Biochemist: The target is a bacterial BolA family transcriptional regulator.

Its sequence is: MASKKLKQKIYDSLKSGYFSETTDLVDVSDGFDDLVHVVIVSRKFDGKLARERHNLIWSELTKQLSNEEWGHVSLSIGASPEDVKTL

The starting minibinder is: MKLKKLEDFDFKAFSKKLYEASLKFVKENNITDKNKIEDVIWILAEYMVAFVISVYSSQGQDPKEIKEKIWKYVNEKALDEILKEILKELN

Modelled complex:
């Protein structure tokens, strides 16, 4: 299981930084072993390609995390609210 | 199956599997828009890379090094090549 401290730090970094809107949803969960999965739903992803969304998340995490901490994030997905409504 | 070191990672095989999965998905779902096709490729790559990272990390290899090397390949070569080949196949 991933470190509880690391998951909390990732969540706090994202919700206090670029993805700080009350409507932004940040999910930080366990990957395999001590790895971490990040999923973000935000209007800041509206109209962006999946690659652009990945790069936004990557940029924000590398600003806030050490190289070792960031290396544990194995999955990062960004979705717009519109992407989720049709589910 | 026996796991290999990162230096032995077969980027060509990875790219081929990503192409095959992406092509199948866009055909089955009648996706023809270039941007949507690129998103399919990228999202499938996210899950494939996450799996590869987990495999090599479970063997004690540095997940940061694996993540950086594979994503560099996807960004610089595989994505554009796969997108081009899918568009050619659909037209």
């Amino acid at each position: 299981m991933a470190s509880k401290k690391l998951k909390q730090k990732i969540y706090d970094s994202l919700k206090s930084g670029y993805f700080s809107e009350t409507t932004d949803l940040v999910d930080v969960s366990d990957g395999f072993d001590d790895l971490v999965h990040v999923v973000i739903v935000s209007r800041k992803f509206d109209g962006k390609l999946a690659r652009e969304r990945h790069n936004l998340i990557w940029s924000e995490l590398t600003k806030q995390l050490s190289n070792e901490e960031w290396g544990h994030v194995s999955l990062s997905i960004g979705a717009s609210p519109e992407d989720v409504k049709t589910l | 199956m026996k796991l290999k070191k990162l230096e032995d990672f077969d980027f060509k095989a990875f790219s081929k599997k990503l192409y095959e999965a992406s092509l199948k998905f866009v055909k089955e779902n009648n996706i023809t828009d270039k941007n949507k096709i690129e998103d399919v490729i990228w999202i499938l790559a996210e899950y494939m890379v996450a799996f590869v990272i987990s495999v090599y990390s479970s063997q004690g290899q540095d997940p940061k090094e694996i993540k950086e090397k594979i994503w560099k390949y996807v960004n610089e070569k595989a994505l554009d090549e796969i997108l081009k080949e899918i568009l050619k196949e659909l037209n």

Structural biologist: All the structures and effects we discuss come from computation, not from measurement.

Biochemist: The first mutant changes the binder with E46M and K67E. What happens?

Structural biologist: E46, in helix 2, hydrogen bonds to the target's H54 and touches its I77. K67, in helix 3, lies against target W70 and bonds to the backbone of W70 and V73. Predicted affinity falls sharply, and no reliable binding mode emerges. Losing those hydrogen bonds may be responsible, though the changes cannot be separated. The starting design remains our template.

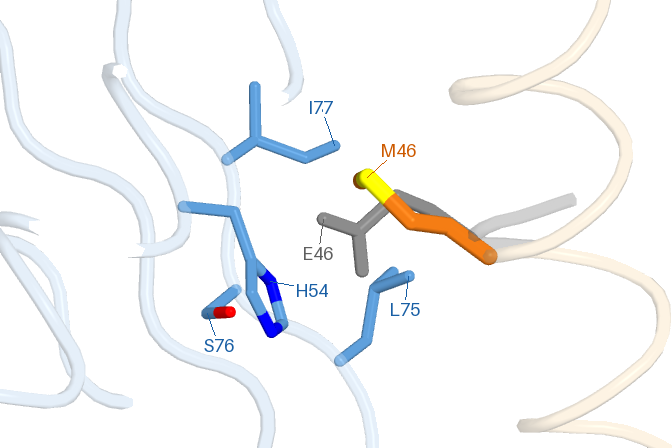
E46M, with the old side chain gray, the new one orange, and target H54, L75, S76 and I77 blue. Each close-up shows one of several predicted models, with close polar atoms joined by dashes; the text goes by what most predictions agree on, which may be fewer bonds.

Biochemist: What about W42M?

Structural biologist: W42, in helix 2, rests against target A50, R51 and H54. Predicted affinity rises, and this mutant becomes the template. Methionine touches the same residues, so the contacts alone don't explain the gain; perhaps the site suits something less bulky than tryptophan.

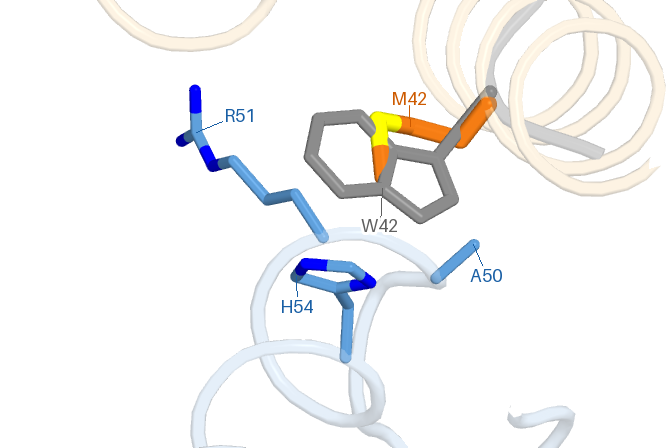
W42M beside target A50, R51 and H54.

Biochemist: How does S57W fare?

Structural biologist: S57, in helix 2, contacts target L35. The change is computed to be unfavorable and is dropped. Tryptophan reaches target D33, D34, L35 and H72, but binder P63 loses target L35 and binder K64 loses target G71. The large ring may displace the start of helix 3.

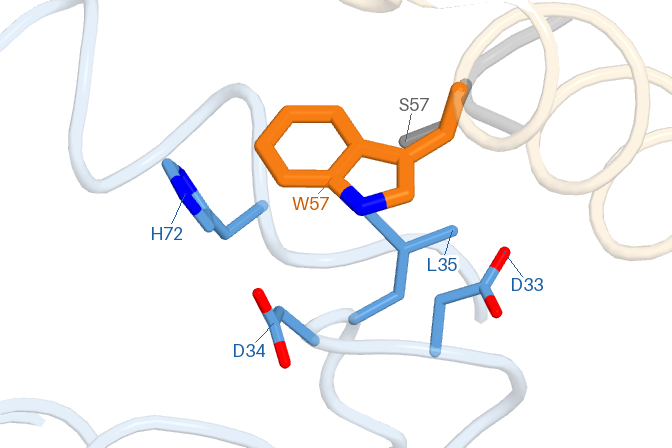
S57W with target D33, D34, L35 and H72.

Biochemist: And S54E?

Structural biologist: S54, also in helix 2, touches only target F32. This change is predicted to improve binding and joins the template. Glutamate keeps that contact, adds target L35 and S74, and hydrogen bonds to target H37 and S74, while binder S58 now meets F32. Its extra length probably brings a hydrogen bond acceptor to partners that serine cannot reach.

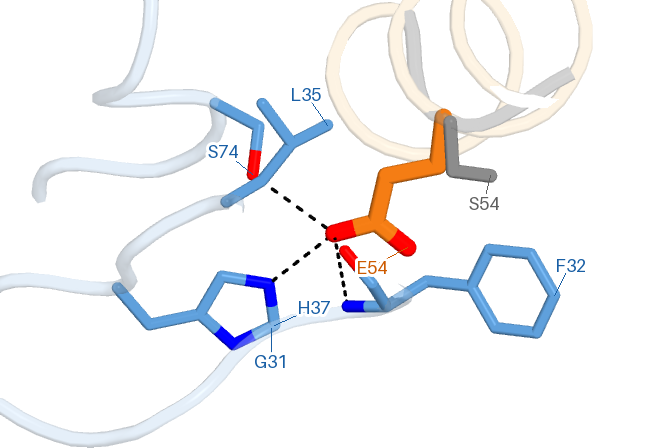
S54E among target F32, L35, H37 and S74.

Biochemist: What do M42K and A50I do together?

Structural biologist: M42 lies against target A50, R51 and H54, while the binder's own A50, in helix 2, sits on target L75. Predicted affinity is much lower, with no dependable model of the complex, so neither is kept. Lysine may be repelled by target R51, or isoleucine may crowd a tight spot.

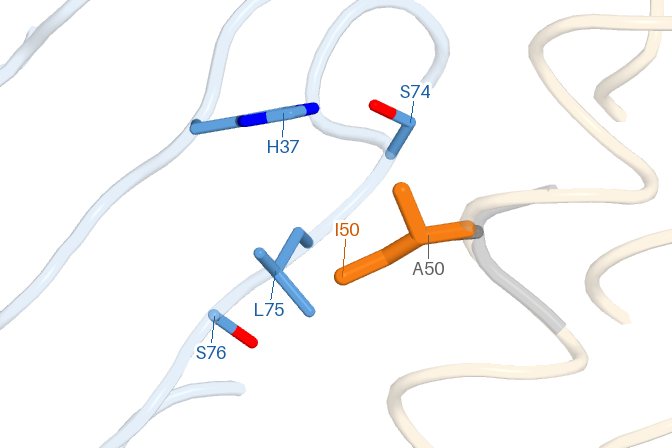
A50I overlaid on the template's pose, near target H37, S74, L75 and S76.

Biochemist: Suppose M42F is paired with K64L?

Structural biologist: M42 covers target A50, R51 and H54; K64, in helix 3, touches target N67, W70 and G71. Predicted affinity is essentially unchanged, and the template stands. Phenylalanine keeps methionine's partners, while leucine keeps N67 and G71 but loses W70, as does binder E68. Both substitutions seem tolerated, unless their effects cancel.

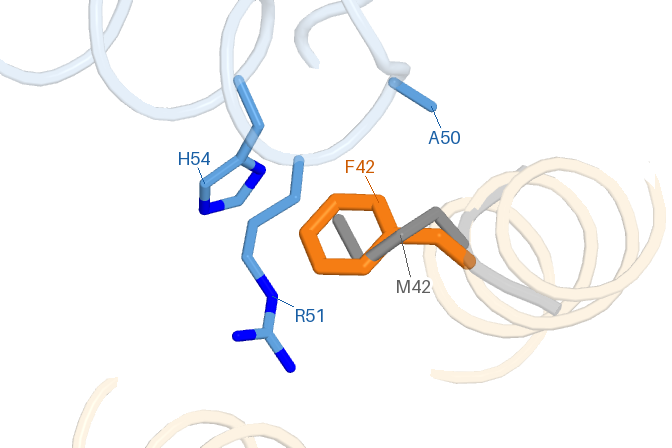
M42F against target A50, R51 and H54.

Biochemist: What comes of W71L?

Structural biologist: W71, in helix 3, nestles against target H54 and W58. The change is predicted to impair binding severely and is discarded. The binder can no longer be placed with confidence. Leucine presumably cannot replace the broad aromatic surface that tryptophan offers those rings.

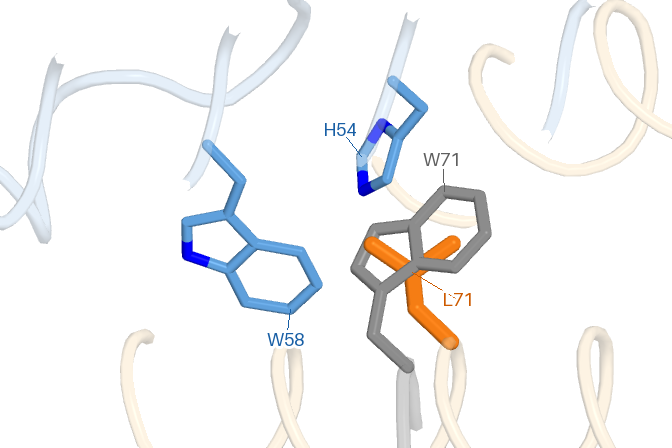
W71L with target H54 and W58.

Biochemist: And P63V?

Structural biologist: P63, early in helix 3, contacts target L35 and G71. Predicted affinity falls, so proline stays. Valine only grazes G71, and binder K64 loses target W70, although binder S57 gains contact with target L35 and a hydrogen bond to target D33. Proline's rigid ring may help position this end of the helix.

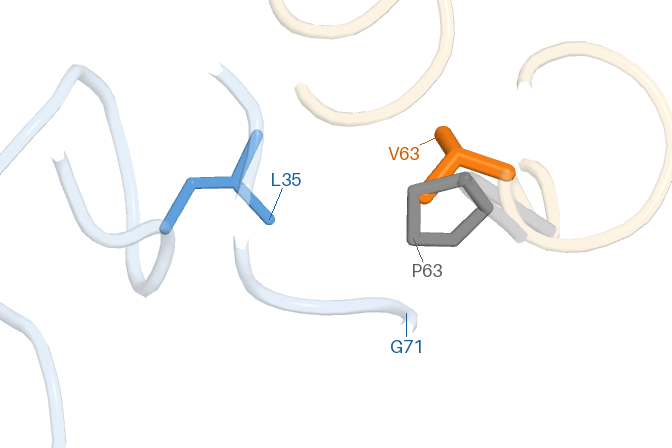
P63V near target L35 and G71.

Biochemist: How about E54L with L79I?

Structural biologist: E54 hydrogen bonds to target H37 and S74 and touches F32 and L35; binder L79, in helix 3, meets target R51. The pair is computed to be strongly unfavorable and is left behind. I79 still touches R51. L54 contacts target F32, D33 and L35 without hydrogen bonding, and binder S58, P63 and K64 lose contacts. I suspect the missing hydrogen bonds, but this mutant doesn't isolate them.

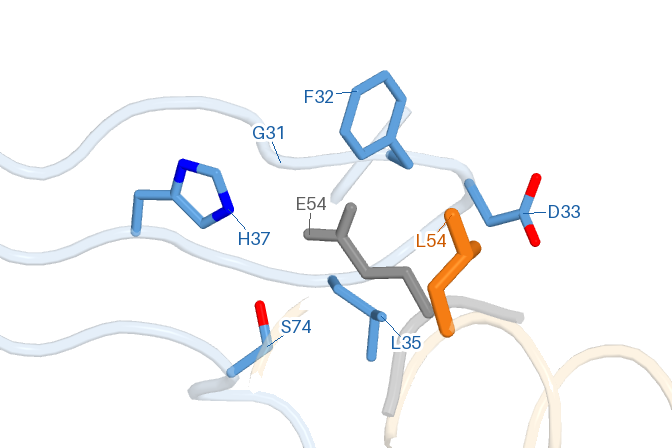
E54L amid target F32, D33, L35, H37 and S74.

Biochemist: What does E54Y do alone?

Structural biologist: It replaces the same glutamate, bonded to target H37 and S74. Predicted affinity falls steeply, and the template keeps E54. Tyrosine touches target F32 and D33 but makes neither bond, and binder S58, P63 and K64 again lose contacts. Taken with serine and leucine, this suggests that glutamate's polar interactions matter more than simply covering F32.

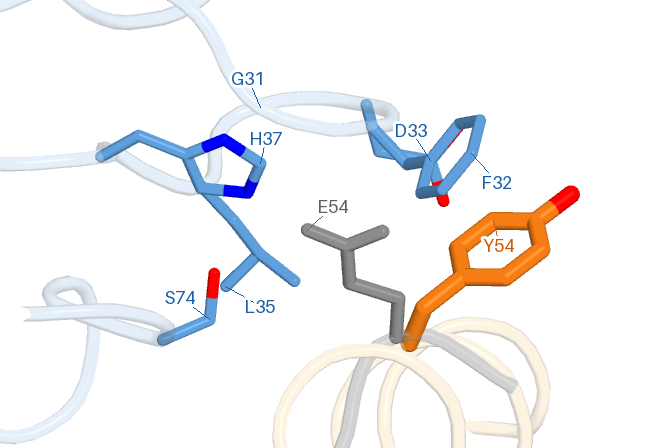
E54Y amid target F32, D33, L35, H37 and S74.

Biochemist: What is the effect of E46N?

Structural biologist: E46 hydrogen bonds to target H54 and leans on both H54 and I77. With asparagine, predicted affinity is lower, so glutamate remains. Only the I77 contact survives, probably because the shorter side chain cannot reach the histidine.

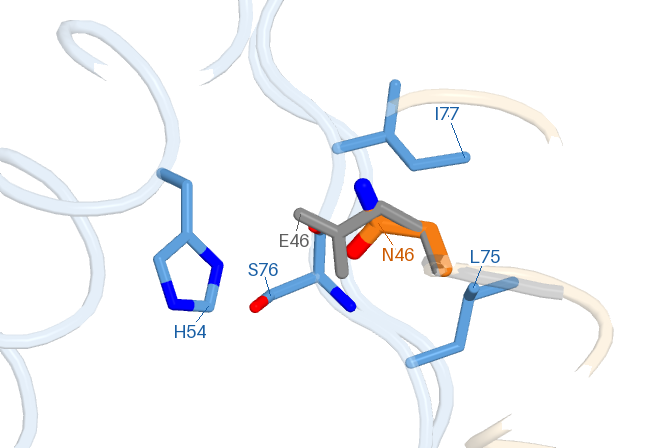
E46N beside target H54, L75, S76 and I77.

Biochemist: And K64L combined with N75Q?

Structural biologist: K64 touches target N67, W70 and G71, while N75, further along helix 3, just brushes target H54. The combination is computed to be favorable, and both changes enter the template. Leucine keeps lysine's partners, binder E68 loses W70, and glutamine hydrogen bonds to target N55. That bond is a plausible cause, since K64L brings no gain alongside M42F, but neither change appears alone.

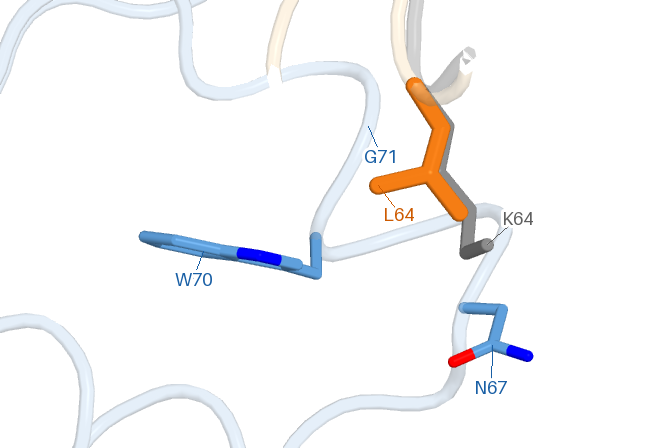
K64L with target N67, W70 and G71.

Biochemist: What happens with S57A?

Structural biologist: In this template S57 makes only glancing contact with target L35. Predicted affinity holds steady, and serine stays. Alanine likewise skims L35, while binder P63 loses target G71. This position seems to contribute little when its side chain is small.

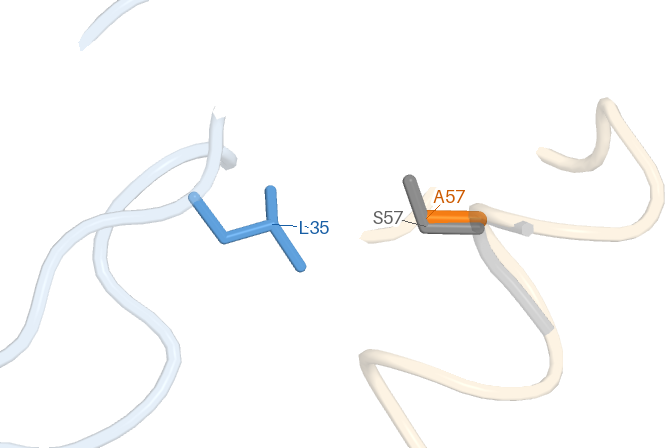
S57A next to target L35.

Biochemist: How do N35L and L64S fare as a pair?

Structural biologist: N35, in helix 2, rests on target L49, and L64 on target N67, W70 and G71. The pair is computed to be about neutral and is not adopted. The new leucine still touches L49. Serine hydrogen bonds to N67 and keeps W70 but loses G71. Elsewhere, binder Y47 gains target I77 and binder K67 loses target W58. These gains and losses may balance.

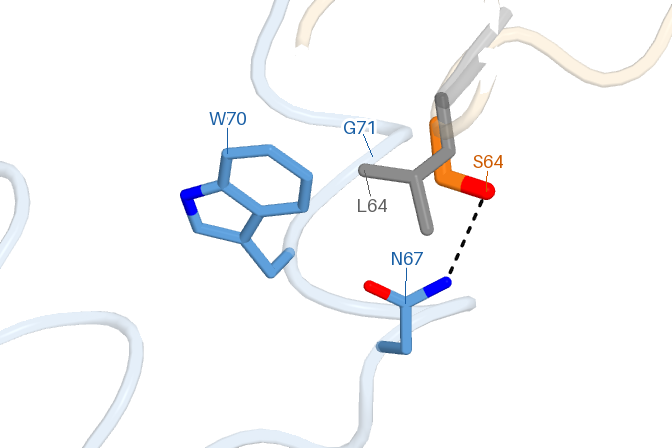
L64S with target N67, W70 and G71.

Biochemist: What about E46Y?

Structural biologist: E46 still bonds to target H54 and touches I77. Predicted affinity is far lower with tyrosine, so the template is unchanged. The ring contacts both residues and hydrogen bonds to the backbone of target A50 instead, while binder Q75 picks up a bond to H54. These additions apparently cannot replace a carboxylate paired with that histidine.

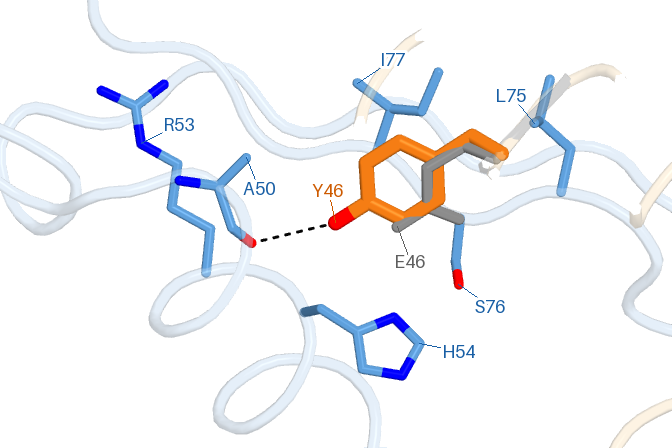
E46Y near target A50, R53, H54 and I77.

Biochemist: And N35D?

Structural biologist: N35 lies against target L49. Predicted affinity hardly moves, and asparagine is retained. Aspartate makes the same contact, suggesting that this position tolerates a negative charge.

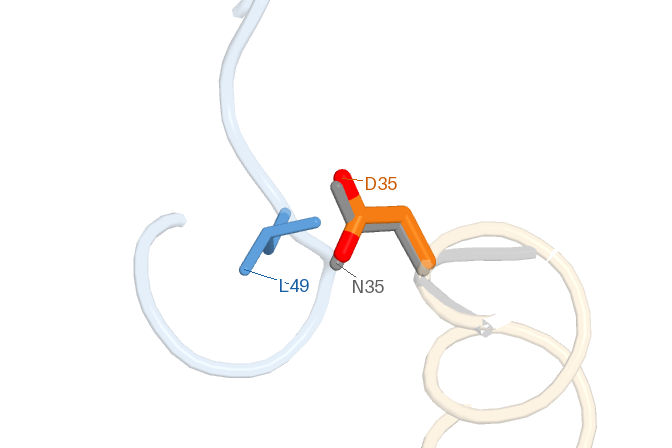
N35D beside target L49.

Biochemist: What do E38Q and Q75L do?

Structural biologist: E38, in helix 2, forms a salt bridge with target R51, and Q75 hydrogen bonds to target N55. Predicted affinity is about the same, so neither is carried forward. Q38 hydrogen bonds to R51, binder L75 and L79 lie against it, and binder D80 supplies a new salt bridge to it. This rearrangement around the arginine may offset what is lost.

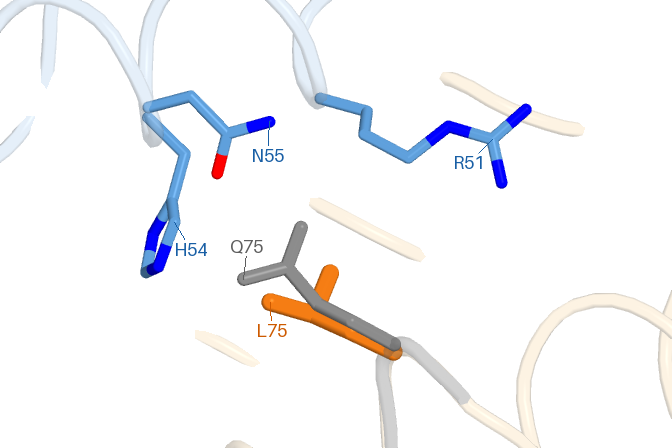
Q75L with target R51, H54 and N55.

Biochemist: Which design comes out best overall?

Structural biologist: The template carrying W42M, S54E, K64L and N75Q. Its predicted affinity is much higher than the starting design's, and its interface is modelled with confidence.

Its sequence is: MKLKKLEDFDFKAFSKKLYEASLKFVKENNITDKNKIEDVIMILAEYMVAFVIEVYSSQGQDPLEIKEKIWKYVQEKALDEILKEILKELN

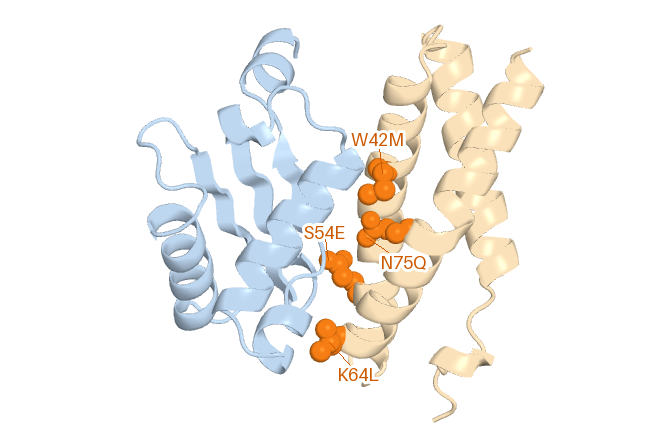
The final complex, with the target pale blue, the binder pale orange, and side chains that differ from the start as orange spheres.

Biochemist: So what does this target want from a binder?

Structural biologist: On helix 2, the predictions favor glutamate at 46, bonding to target H54, and at 54, bonding to target H37 and S74. They prefer methionine to tryptophan at 42, where phenylalanine also seems acceptable. On helix 3, they favor tryptophan at 71, against target H54 and W58, and proline at 63.

A small residue at binder position 50 and lysine at 67, reaching the target's backbone, look worth keeping, though that evidence comes from paired changes. Leucine at 64 and glutamine at 75 are favorable together, yet both positions appear to accept alternatives, as do 35 and 38.

The predictions argue against swapping either key glutamate for a shorter, hydrophobic or aromatic residue, shrinking W71, putting a bulky ring at 57, and possibly placing a positive charge at 42. They favor side chains with the reach and chemistry to match particular partners over those that merely add contacts.